The target is an ArsR family transcriptional regulator from Ligilactobacillus.

Target sequence: MTKEEKMEQIKLSFENLSQLFEVLSDQNRQHLIYTLFSLPCKSKGGVRVGEITEKTHLSRPAVSHHLKLLKQVGIVGMRKEGTKNFYYLETNTQQWHDLSELSQDIISLIQEINLGEEN

Starting minibinder sequence: SRRRRRRREIYKAAFTSVANLFNAIANGRPPDREALDRLYRIIQELRPEIPPELAERFERLYRRIRSGDPDALALFALLAALILLTLFIRDLSQ

A model of the two together, with the target as the first chain:
Amino acid sequence: MTKEEKMEQIKLSFENLSQLFEVLSDQNRQHLIYTLFSLPCKSKGGVRVGEITEKTHLSRPAVSHHLKLLKQVGIVGMRKEGTKNFYYLETNTQQWHDLSELSQDIISLIQEINLGEEN
Amino acid sequence: SRRRRRRREIYKAAFTSVANLFNAIANGRPPDREALDRLYRIIQELRPEIPPELAERFERLYRRIRSGDPDALALFALLAALILLTLFIRDLSQ
Repeated sequence: MTKEEKMEQIKLSFENLSQLFEVLSDQNRQHLIYTLFSLPCKSKGGVRVGEITEKTHLSRPAVSHHLKLLKQVGIVGMRKEGTKNFYYLETNTQQWHDLSELSQDIISLIQEINLGEEN
Repeated sequence: SRRRRRRREIYKAAFTSVANLFNAIANGRPPDREALDRLYRIIQELRPEIPPELAERFERLYRRIRSGDPDALALFALLAALILLTLFIRDLSQ
């Protein structure tokens, strides 16, 4: 990648992370993520909104709203079983791989800037 | 300048650690302890530039990982990346 292409990719990646940044800046959503880590949900393929709500100080509609936002940014997955929705922490590796690649692109940009300054 | 070059070396070290942690998560592997601890130390050096609420949350995640709760790893790596990226983009704009 050229320097300009790396910078453009970094800016696009920053825009794609904006929702993730918004999610992480809200303490209720952070608490809800910790709640999902604490629940023994992997043996059941997820947990329902009611089970999550019981472990928080939030209303059921607030929990549902936060889960939708977490799903939009890829931290939480959802599967249906009939009319029931089951939420789980996402283990899909593609988004984590993409974030690792972004980090490497930033390192490469820094190295190019440093090399340009040696002259 | 010399100050800007040292700052870029800090970012290079930080993003190397971040990339390592995301790679470990992507492959279902335990995190590299050295990468984890180095990233923590770097963010603590940057603490005056970070909103106090985020710095406190970052510290709590680190303590949970250190006390044997690896489930906090993804949040730790995400929060570290967002803090660093925010500062990095700010510094590039100057």

All structures and binding effects described here are computed predictions rather than measurements.

## Candidate 1: L82R

Leu82, on helix 4 of the binder, rests against the target's Phe21, and this change makes it arginine. As I read the prediction, L82R is a gain for binding over the starting design.

Arg82 keeps the Phe21 contact, probably because its long hydrocarbon stem can stand in for leucine while the charged tip reaches toward water. Elsewhere, binder Arg64, Ala74 and Leu85 pick up target Tyr34, Phe37 and Phe21 respectively, while binder Ala26 eases off target Trp96 and binder Leu78 leaves target Leu20. The benefit may come from this broader resettling. L82R is carried forward, and this design becomes the parent, the one on which further changes are made.

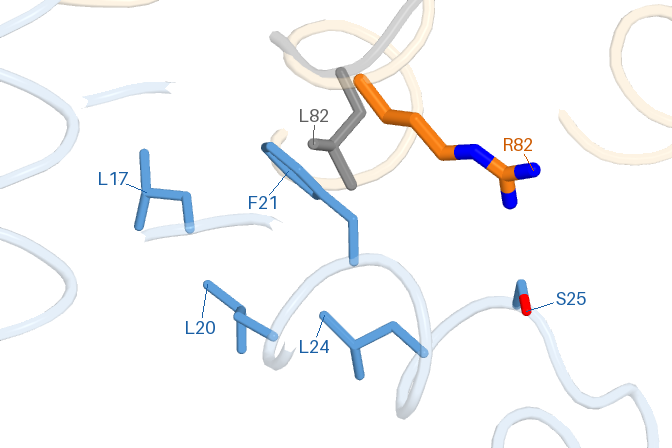
L82R, with the old side chain in gray, the new one in orange, and target Leu17, Leu20, Phe21, Leu24 and Ser25 in blue. Each close-up shows one of several predicted models, with close polar atoms joined by dashes; the text follows the consensus of the predictions, so the two can differ.

## Candidate 2: I25W

Ile25 on binder helix 1 lies against target Trp96 and is replaced by the much larger tryptophan. In models of the complex, the I25W variant binds about as favorably as the parent.

Trp25 still meets Trp96 and also reaches the target's Leu89. The extra surface may only just repay the cost of accommodating a bulky ring, a reminder that an added contact need not improve a design. The parent keeps Ile25.

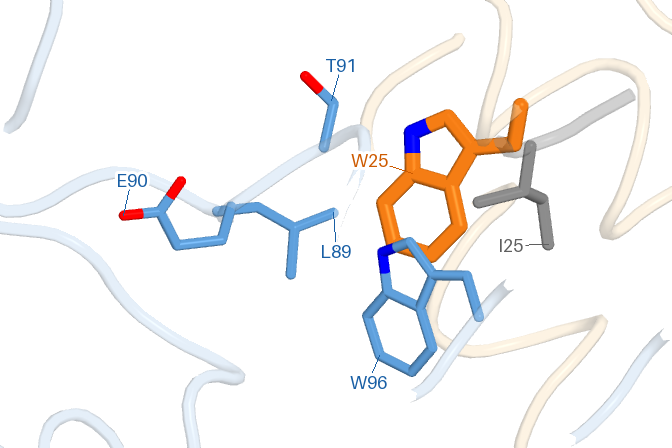
I25W beside target Leu89, Glu90, Thr91 and Trp96.

## Candidate 3: A19T

Ala19 on binder helix 1 touches target Gln104 and makes a backbone hydrogen bond to target Ser100. Here it becomes threonine. For the A19T variant, the predicted strength of binding shrinks.

Thr19 retains Gln104 but loses the backbone bond. Binder Asn23 now hydrogen-bonds to Ser100, and binder Leu92 meets target Lys11. Threonine plausibly disturbs the close approach of the helices without adding enough packing of its own to compensate. The change is dropped.

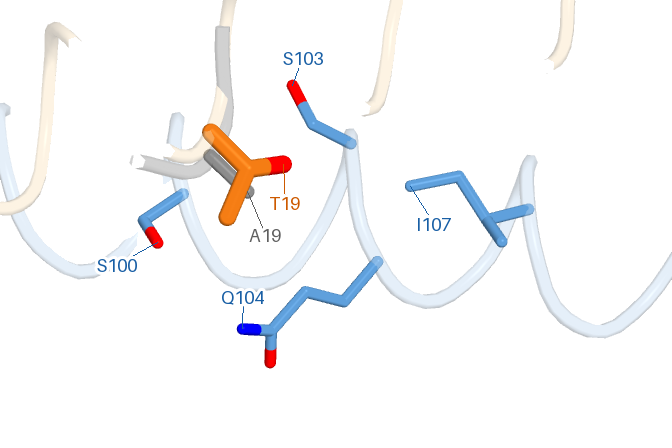
A19T with target Ser100, Ser103, Gln104 and Ile107.

## Candidate 4: N23H

Asn23, a turn farther along binder helix 1, only grazes target Ser100 and is exchanged for histidine. One would expect the N23H variant to bind the target more weakly than the parent does.

His23 makes the same marginal contact, so the contacts do not explain the decline. Asn23 stays.

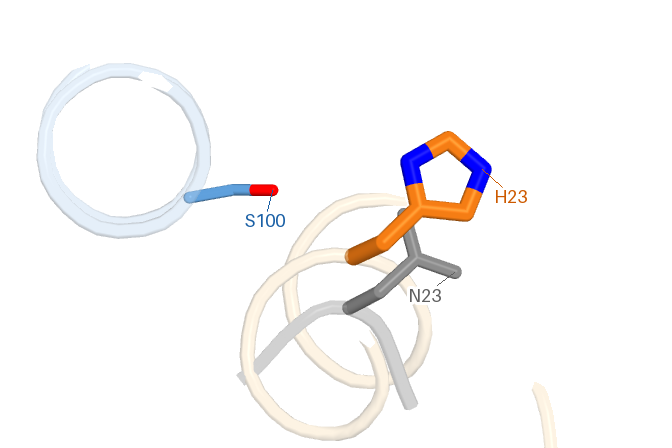
N23H next to target Ser100.

## Candidate 5: A26V

Ala26 on binder helix 1 sits at the edge of contact with target Thr91, Asn92, Trp96 and His97. Valine adds two methyl groups there. Modelled against the target, variant A26V shows a loss in affinity.

Val26 does settle onto Trp96 and His97, and binder Arg82 and Leu92 gain contacts with target Ser25 and Lys11 respectively. However, the backbone hydrogen bond between binder Ala19 and target Ser100 disappears. Alanine may suit the seating of this helix better, with valine's closer local packing paid for two turns away. The parent is unchanged.

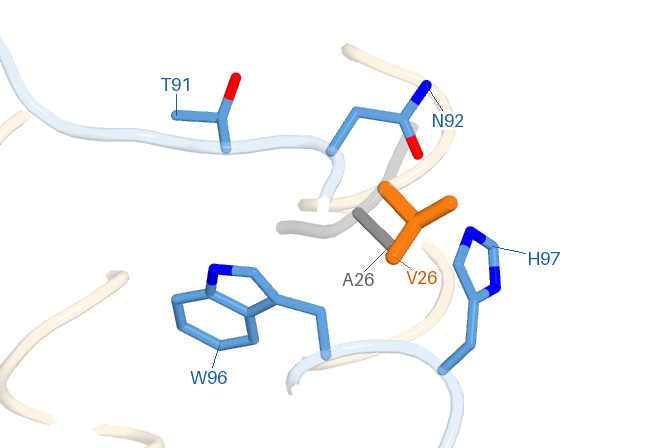
A26V among target Thr91, Asn92, Trp96 and His97.

## Candidate 6: R64M

Arg64, on binder helix 3, leans on target Tyr34. Methionine offers a similarly flexible chain without the charge. My reading of the model is that R64M is a loss for binding.

Met64 still touches Tyr34, so no missing contact accounts for this. A positive charge can interact favorably with an aromatic ring, and that may be what methionine lacks. Arg64 is retained.

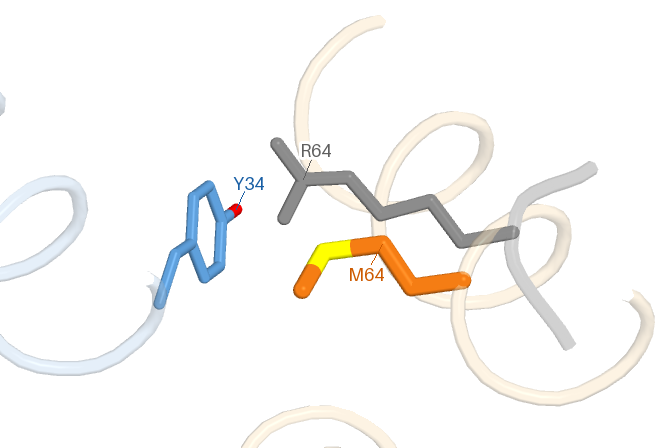
R64M alongside target Tyr34.

## Candidate 7: E9I

Glu9 on binder helix 1 hydrogen-bonds to target Asn114, and this candidate substitutes isoleucine. In the computed complex, the E9I variant binds less favorably than the parent.

Ile9 finds no lasting partner on the target, and binder Ala74 also loses target Phe37. A hydrocarbon side chain cannot accept a hydrogen bond from an amide, so the change appears to give up a polar interaction for nothing in return. Glu9 stays.

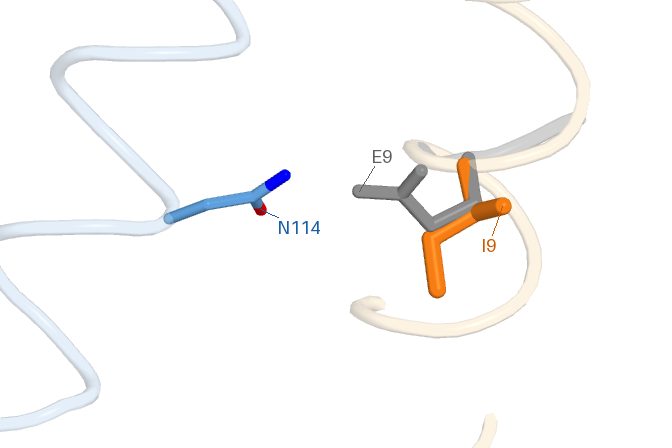
E9I near target Asn114.

## Candidate 8: A81L

Ala81 on binder helix 4 only just reaches target Phe21 and is enlarged to leucine. For the A81L variant, the computed strength of binding grows.

Leu81 makes full contact with the Phe21 ring, suggesting that it fills hydrophobic space alanine leaves empty. Binder Arg5 also gains a hydrogen bond to the backbone of target Asn114, and binder Ala26 returns to target Trp96. Binder Ala74 and Leu85 give up target Phe37 and Leu102 respectively. A81L joins L82R in the new parent.

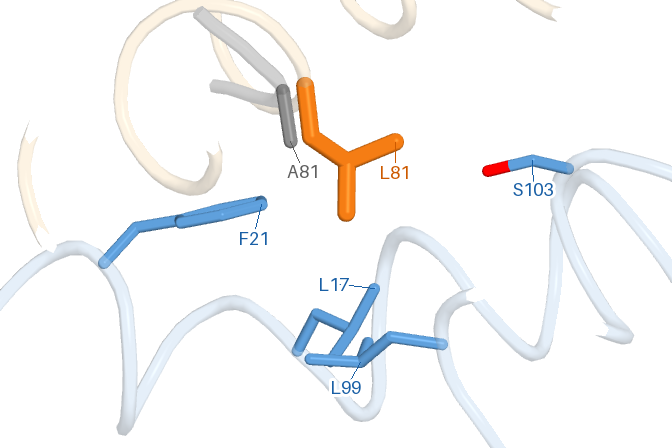
A81L with target Leu17, Phe21, Leu99 and Ser103.

## Candidate 9: A26R+L75Q

Two binder positions change together. Ala26 on helix 1, which touches target Trp96 and His97, becomes arginine. Leu75 on helix 4, which in this parent lies against target Ile33 and Tyr34, becomes glutamine. Compared with the parent, A26R+L75Q is expected to bind far more weakly.

Arg26 keeps its neighbors and adds target Asn92, whereas Gln75 leaves both of its own and merely brushes target Gln30. Binder Leu61 and Arg64 also lose Tyr34. New contacts form from binder Asp71, Lys12 and Asn23 to target Tyr34, Gln111 and Ser100 respectively. A polar amide probably suits the Ile33 and Tyr34 surface poorly, but the bulky arginine may hurt too, and their effects cannot be separated. Neither change is kept.

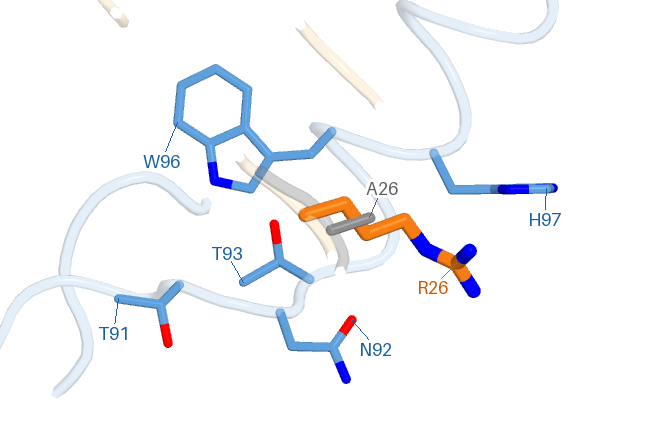
The A26R change with target Thr91, Asn92, Thr93, Trp96 and His97.

## Candidate 10: I89F

Ile89, toward the end of binder helix 4, fits against target Lys11 and Phe14. It is replaced by phenylalanine. Going by the prediction, I89F is a large loss for binding.

Phe89 holds both contacts and adds target Ile10, so the list of neighbors alone does not explain the result. One possibility is that the long, rigid ring crowds a space that isoleucine already fills well. The parent keeps Ile89.

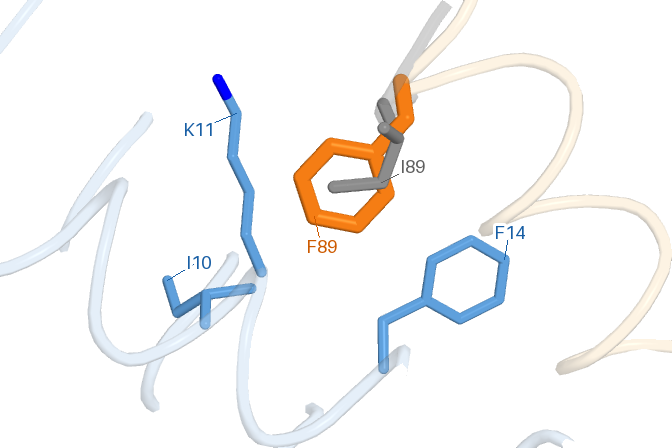
I89F beside target Ile10, Lys11 and Phe14.

## Candidate 11: K12S

Lys12 on binder helix 1 stretches across target Ile107 and Ile110, and is shortened to serine. In the modelled complex, the K12S variant binds about as favorably as the parent.

Ser12 touches only Ile110, and the hydrogen bond from binder Glu9 to target Asn114 lapses. The lysine's contacts may be worth little once the cost of immobilizing its flexible chain is paid. The result also cautions against blaming the E9I outcome wholly on that same hydrogen bond. Lys12 remains.

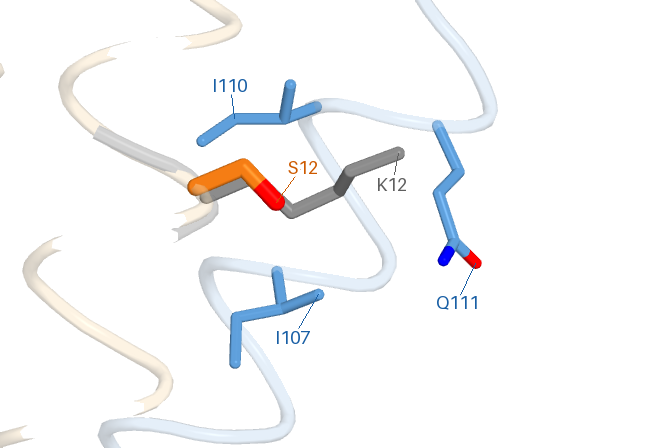
K12S with target Ile107, Ile110 and Gln111.

## Candidate 12: L85I

Leu85 on binder helix 4 presses against target Phe14. Isoleucine has the same atoms, with the branch moved next to the backbone. For the L85I variant, predicted binding strength falls sharply.

Ile85 still meets Phe14 and even adds target Ile106. With size and hydrophobicity essentially constant, shape is the likely cause: the earlier branch restricts the side chain's orientations and may put bulk where the interface cannot take it. Leu85 stays.

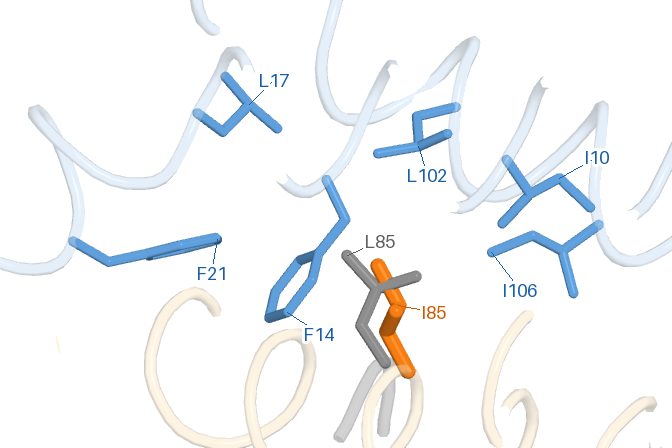
L85I among target Ile10, Phe14, Leu17, Phe21, Leu102 and Ile106.

## Candidate 13: V18H

Val18 on binder helix 1 has only a glancing contact with target Ser103, and here becomes histidine. One would expect V18H to bind the target less tightly than the parent.

His18 does form a hydrogen bond to Ser103. A polar group must shed water to enter an interface, however, and the new bond may not cover that cost or the ring's added bulk. The change is set aside.

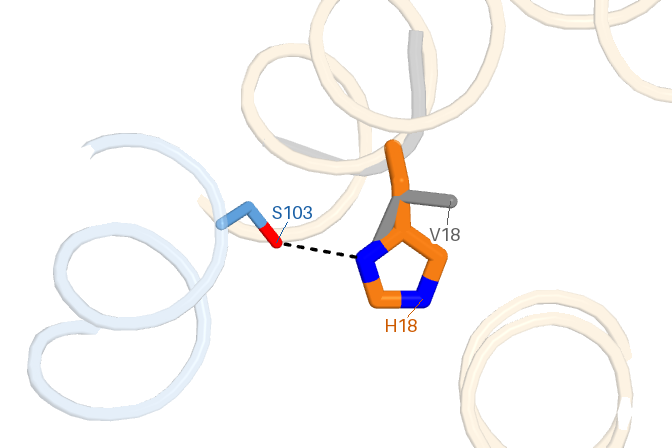
V18H next to target Ser103.

## Candidate 14: A19P

This candidate puts proline at binder Ala19, the helix 1 residue that touches target Gln104 and bonds through its backbone to target Ser100. The prediction for A19P against the target is a large loss in affinity.

The variant cannot be placed reliably on the target, so there are no new contacts to interpret. Proline lacks the backbone amide hydrogen that a helix needs for its internal bonding, and probably distorts helix 1 just where it approaches the target. Ala19 is retained.

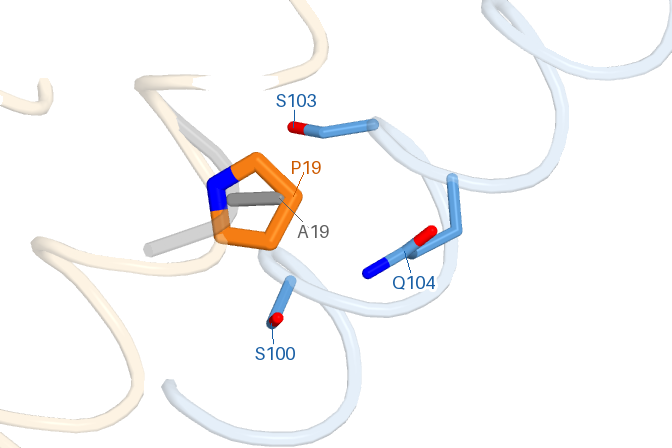
A19P laid onto the parent's pose, with target Ser100, Ser103 and Gln104.

## Candidate 15: R82K

In the current parent, Arg82 on binder helix 4 lies against target Phe21 and hydrogen-bonds to target Ser25. Lysine carries the same charge on a shorter side chain. As I read the model, R82K is a loss for binding.

Lys82 keeps Phe21 but makes no bond to Ser25, while binder Leu75 gains target Phe37. Both leucine and lysine fare worse than arginine here, which suggests that its reach and broad polar tip offer something beyond packing or charge alone. Arg82 stays.

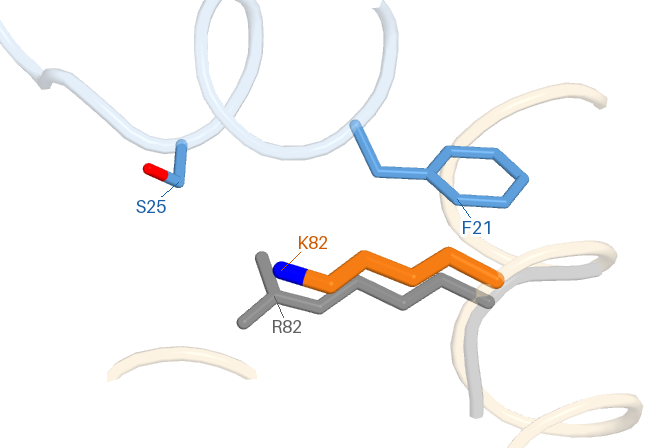
R82K with target Phe21 and Ser25.

## Candidate 16: D71L+L75F

Both changes fall near the start of binder helix 4. Asp71, which touches target Phe37, becomes leucine, and Leu75, which touches target Ile33 and Tyr34, becomes phenylalanine. In the computed complex, D71L+L75F binds far more favorably than the parent.

Leu71 spans target Ile33, Tyr34 and Phe37, and Phe75 covers target Gln30, Ile33 and Tyr34. Binder Asp69, in the preceding loop, now rests on Tyr34 and hydrogen-bonds to it, as binder Leu61 and Arg64 withdraw from that ring. Binder Arg5 loses its bond to the backbone of target Asn114.

Removing a carboxylate and adding nonpolar surface plausibly gives this largely hydrophobic patch a better match, though neither change can be credited alone. Both are carried into the new parent.

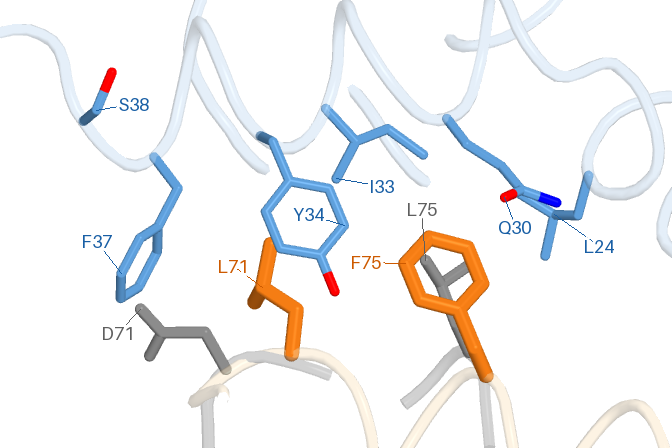
D71L+L75F with target Leu24, Gln30, Ile33, Tyr34, Phe37 and Ser38.

## Candidate 17: L81V

Leu81 on binder helix 4, in contact with target Phe21, is trimmed to valine. For the L81V variant, the modelled strength of binding declines.

Val81 still reaches Phe21 but presumably fills less of the space beside it. Since alanine also trails leucine, the position seems to reward the longer hydrophobic side chain. Leu81 is kept.

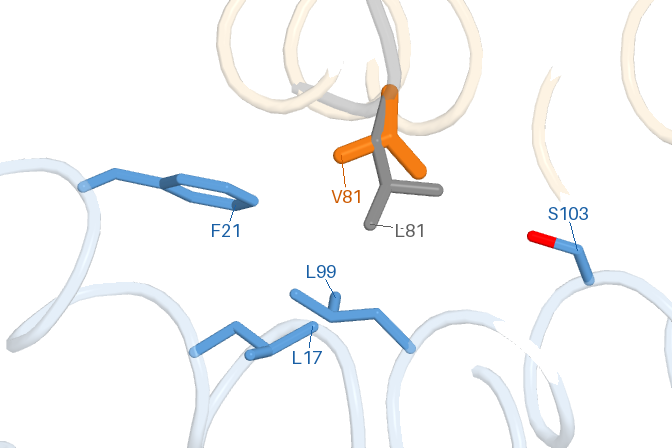
L81V among target Leu17, Phe21, Leu99 and Ser103.

## Candidate 18: A19I

Binder Ala19 on helix 1, with its contact to target Gln104 and backbone bond to target Ser100, now becomes isoleucine. One would expect A19I to bind the target about as tightly as the parent.

As with threonine, the backbone bond goes and binder Asn23 bonds to Ser100 instead. Ile19, however, touches target Ser103 as well as Gln104, and this extra packing may offset the disturbance. Size alone is therefore unlikely to explain the threonine result, although the two changes are made on different parents. Ala19 remains.

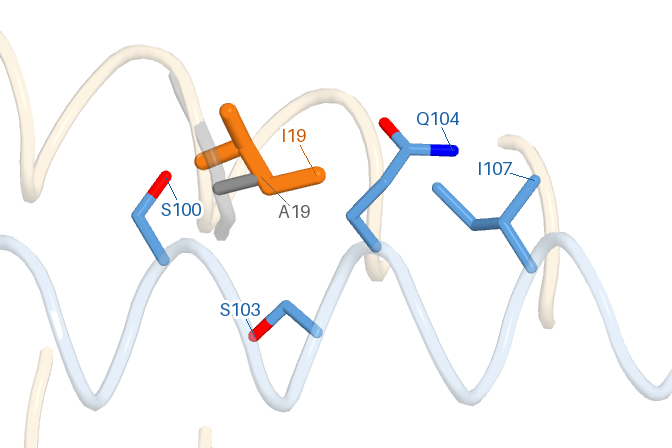
A19I beside target Ser100, Ser103, Gln104 and Ile107.

## Candidate 19: A26S

Ala26 on binder helix 1 nestles against target Trp96 and His97, and serine adds a hydroxyl to it. Evaluated against the target, A26S gives a predicted loss in affinity.

Ser26 has the same neighbors, so the contacts offer no direct explanation. Its hydroxyl may be partly shielded from water without finding a hydrogen-bond partner. Taken with the valine result, this suggests a preference for a side chain that is both small and nonpolar. The change is not kept.

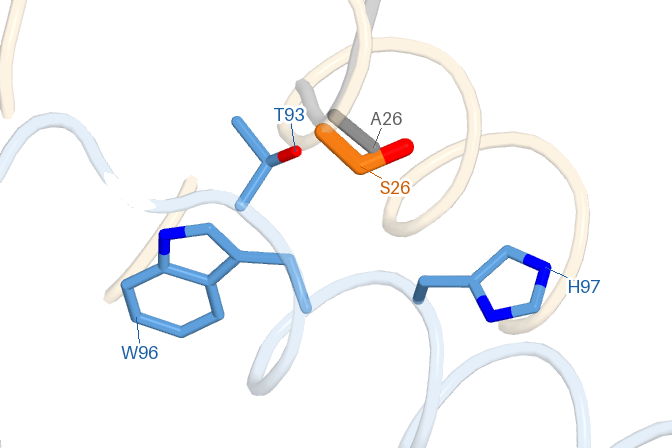
A26S with target Thr93, Trp96 and His97.

## The final design and what the target favors

The best design overall is candidate 16, which carries D71L+L75F+A81L+L82R. It is predicted to bind far better than the starting design, and its interface is modelled with confidence.

Final sequence: SRRRRRRREIYKAAFTSVANLFNAIANGRPPDREALDRLYRIIQELRPEIPPELAERFERLYRRIRSGDPLALAFFALLALRILLTLFIRDLSQ

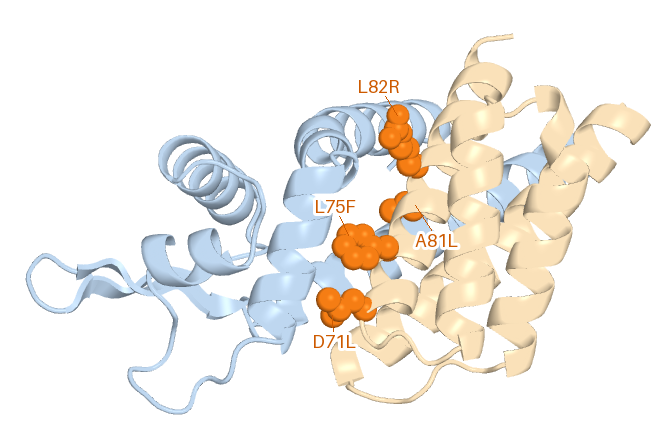
The whole final complex, with the target in pale blue, the binder in pale orange and the side chains of D71L+L75F+A81L+L82R as orange spheres.

All the retained changes lie on binder helix 4, where the predictions favor well-fitted hydrophobic side chains. Leu71 and Phe75, as a pair, cover the target's Ile33, Tyr34 and Phe37 patch. Beside target Phe21, binder position 81 does better with leucine than with alanine or valine, and position 82 with arginine than with leucine or lysine. At target Phe14, the models strongly prefer binder Leu85 to isoleucine and binder Ile89 to phenylalanine.

On binder helix 1, the predictions favor keeping what is there: a small, nonpolar Ala26 against target Trp96 and His97, a polar Glu9 near target Asn114, and alanine at position 19, where isoleucine is also tolerated. Binder positions 12 and 25 accept serine and tryptophan respectively, without benefit. Binder Phe15, Phe22 and Phe88 supply further hydrophobic contacts, and binder Arg5 and Arg8 form salt bridges with target Glu118 and Glu117, although no candidate tests their importance.

The predictions argue against proline or threonine at binder position 19, histidine at 18 or 23, and valine or serine at 26. They also disfavor methionine at 64, at least while that position touches target Tyr34. More generally, they favor a match in shape and polarity over simply touching more of the target, since several candidates add a contact or a hydrogen bond and are still expected to bind more weakly.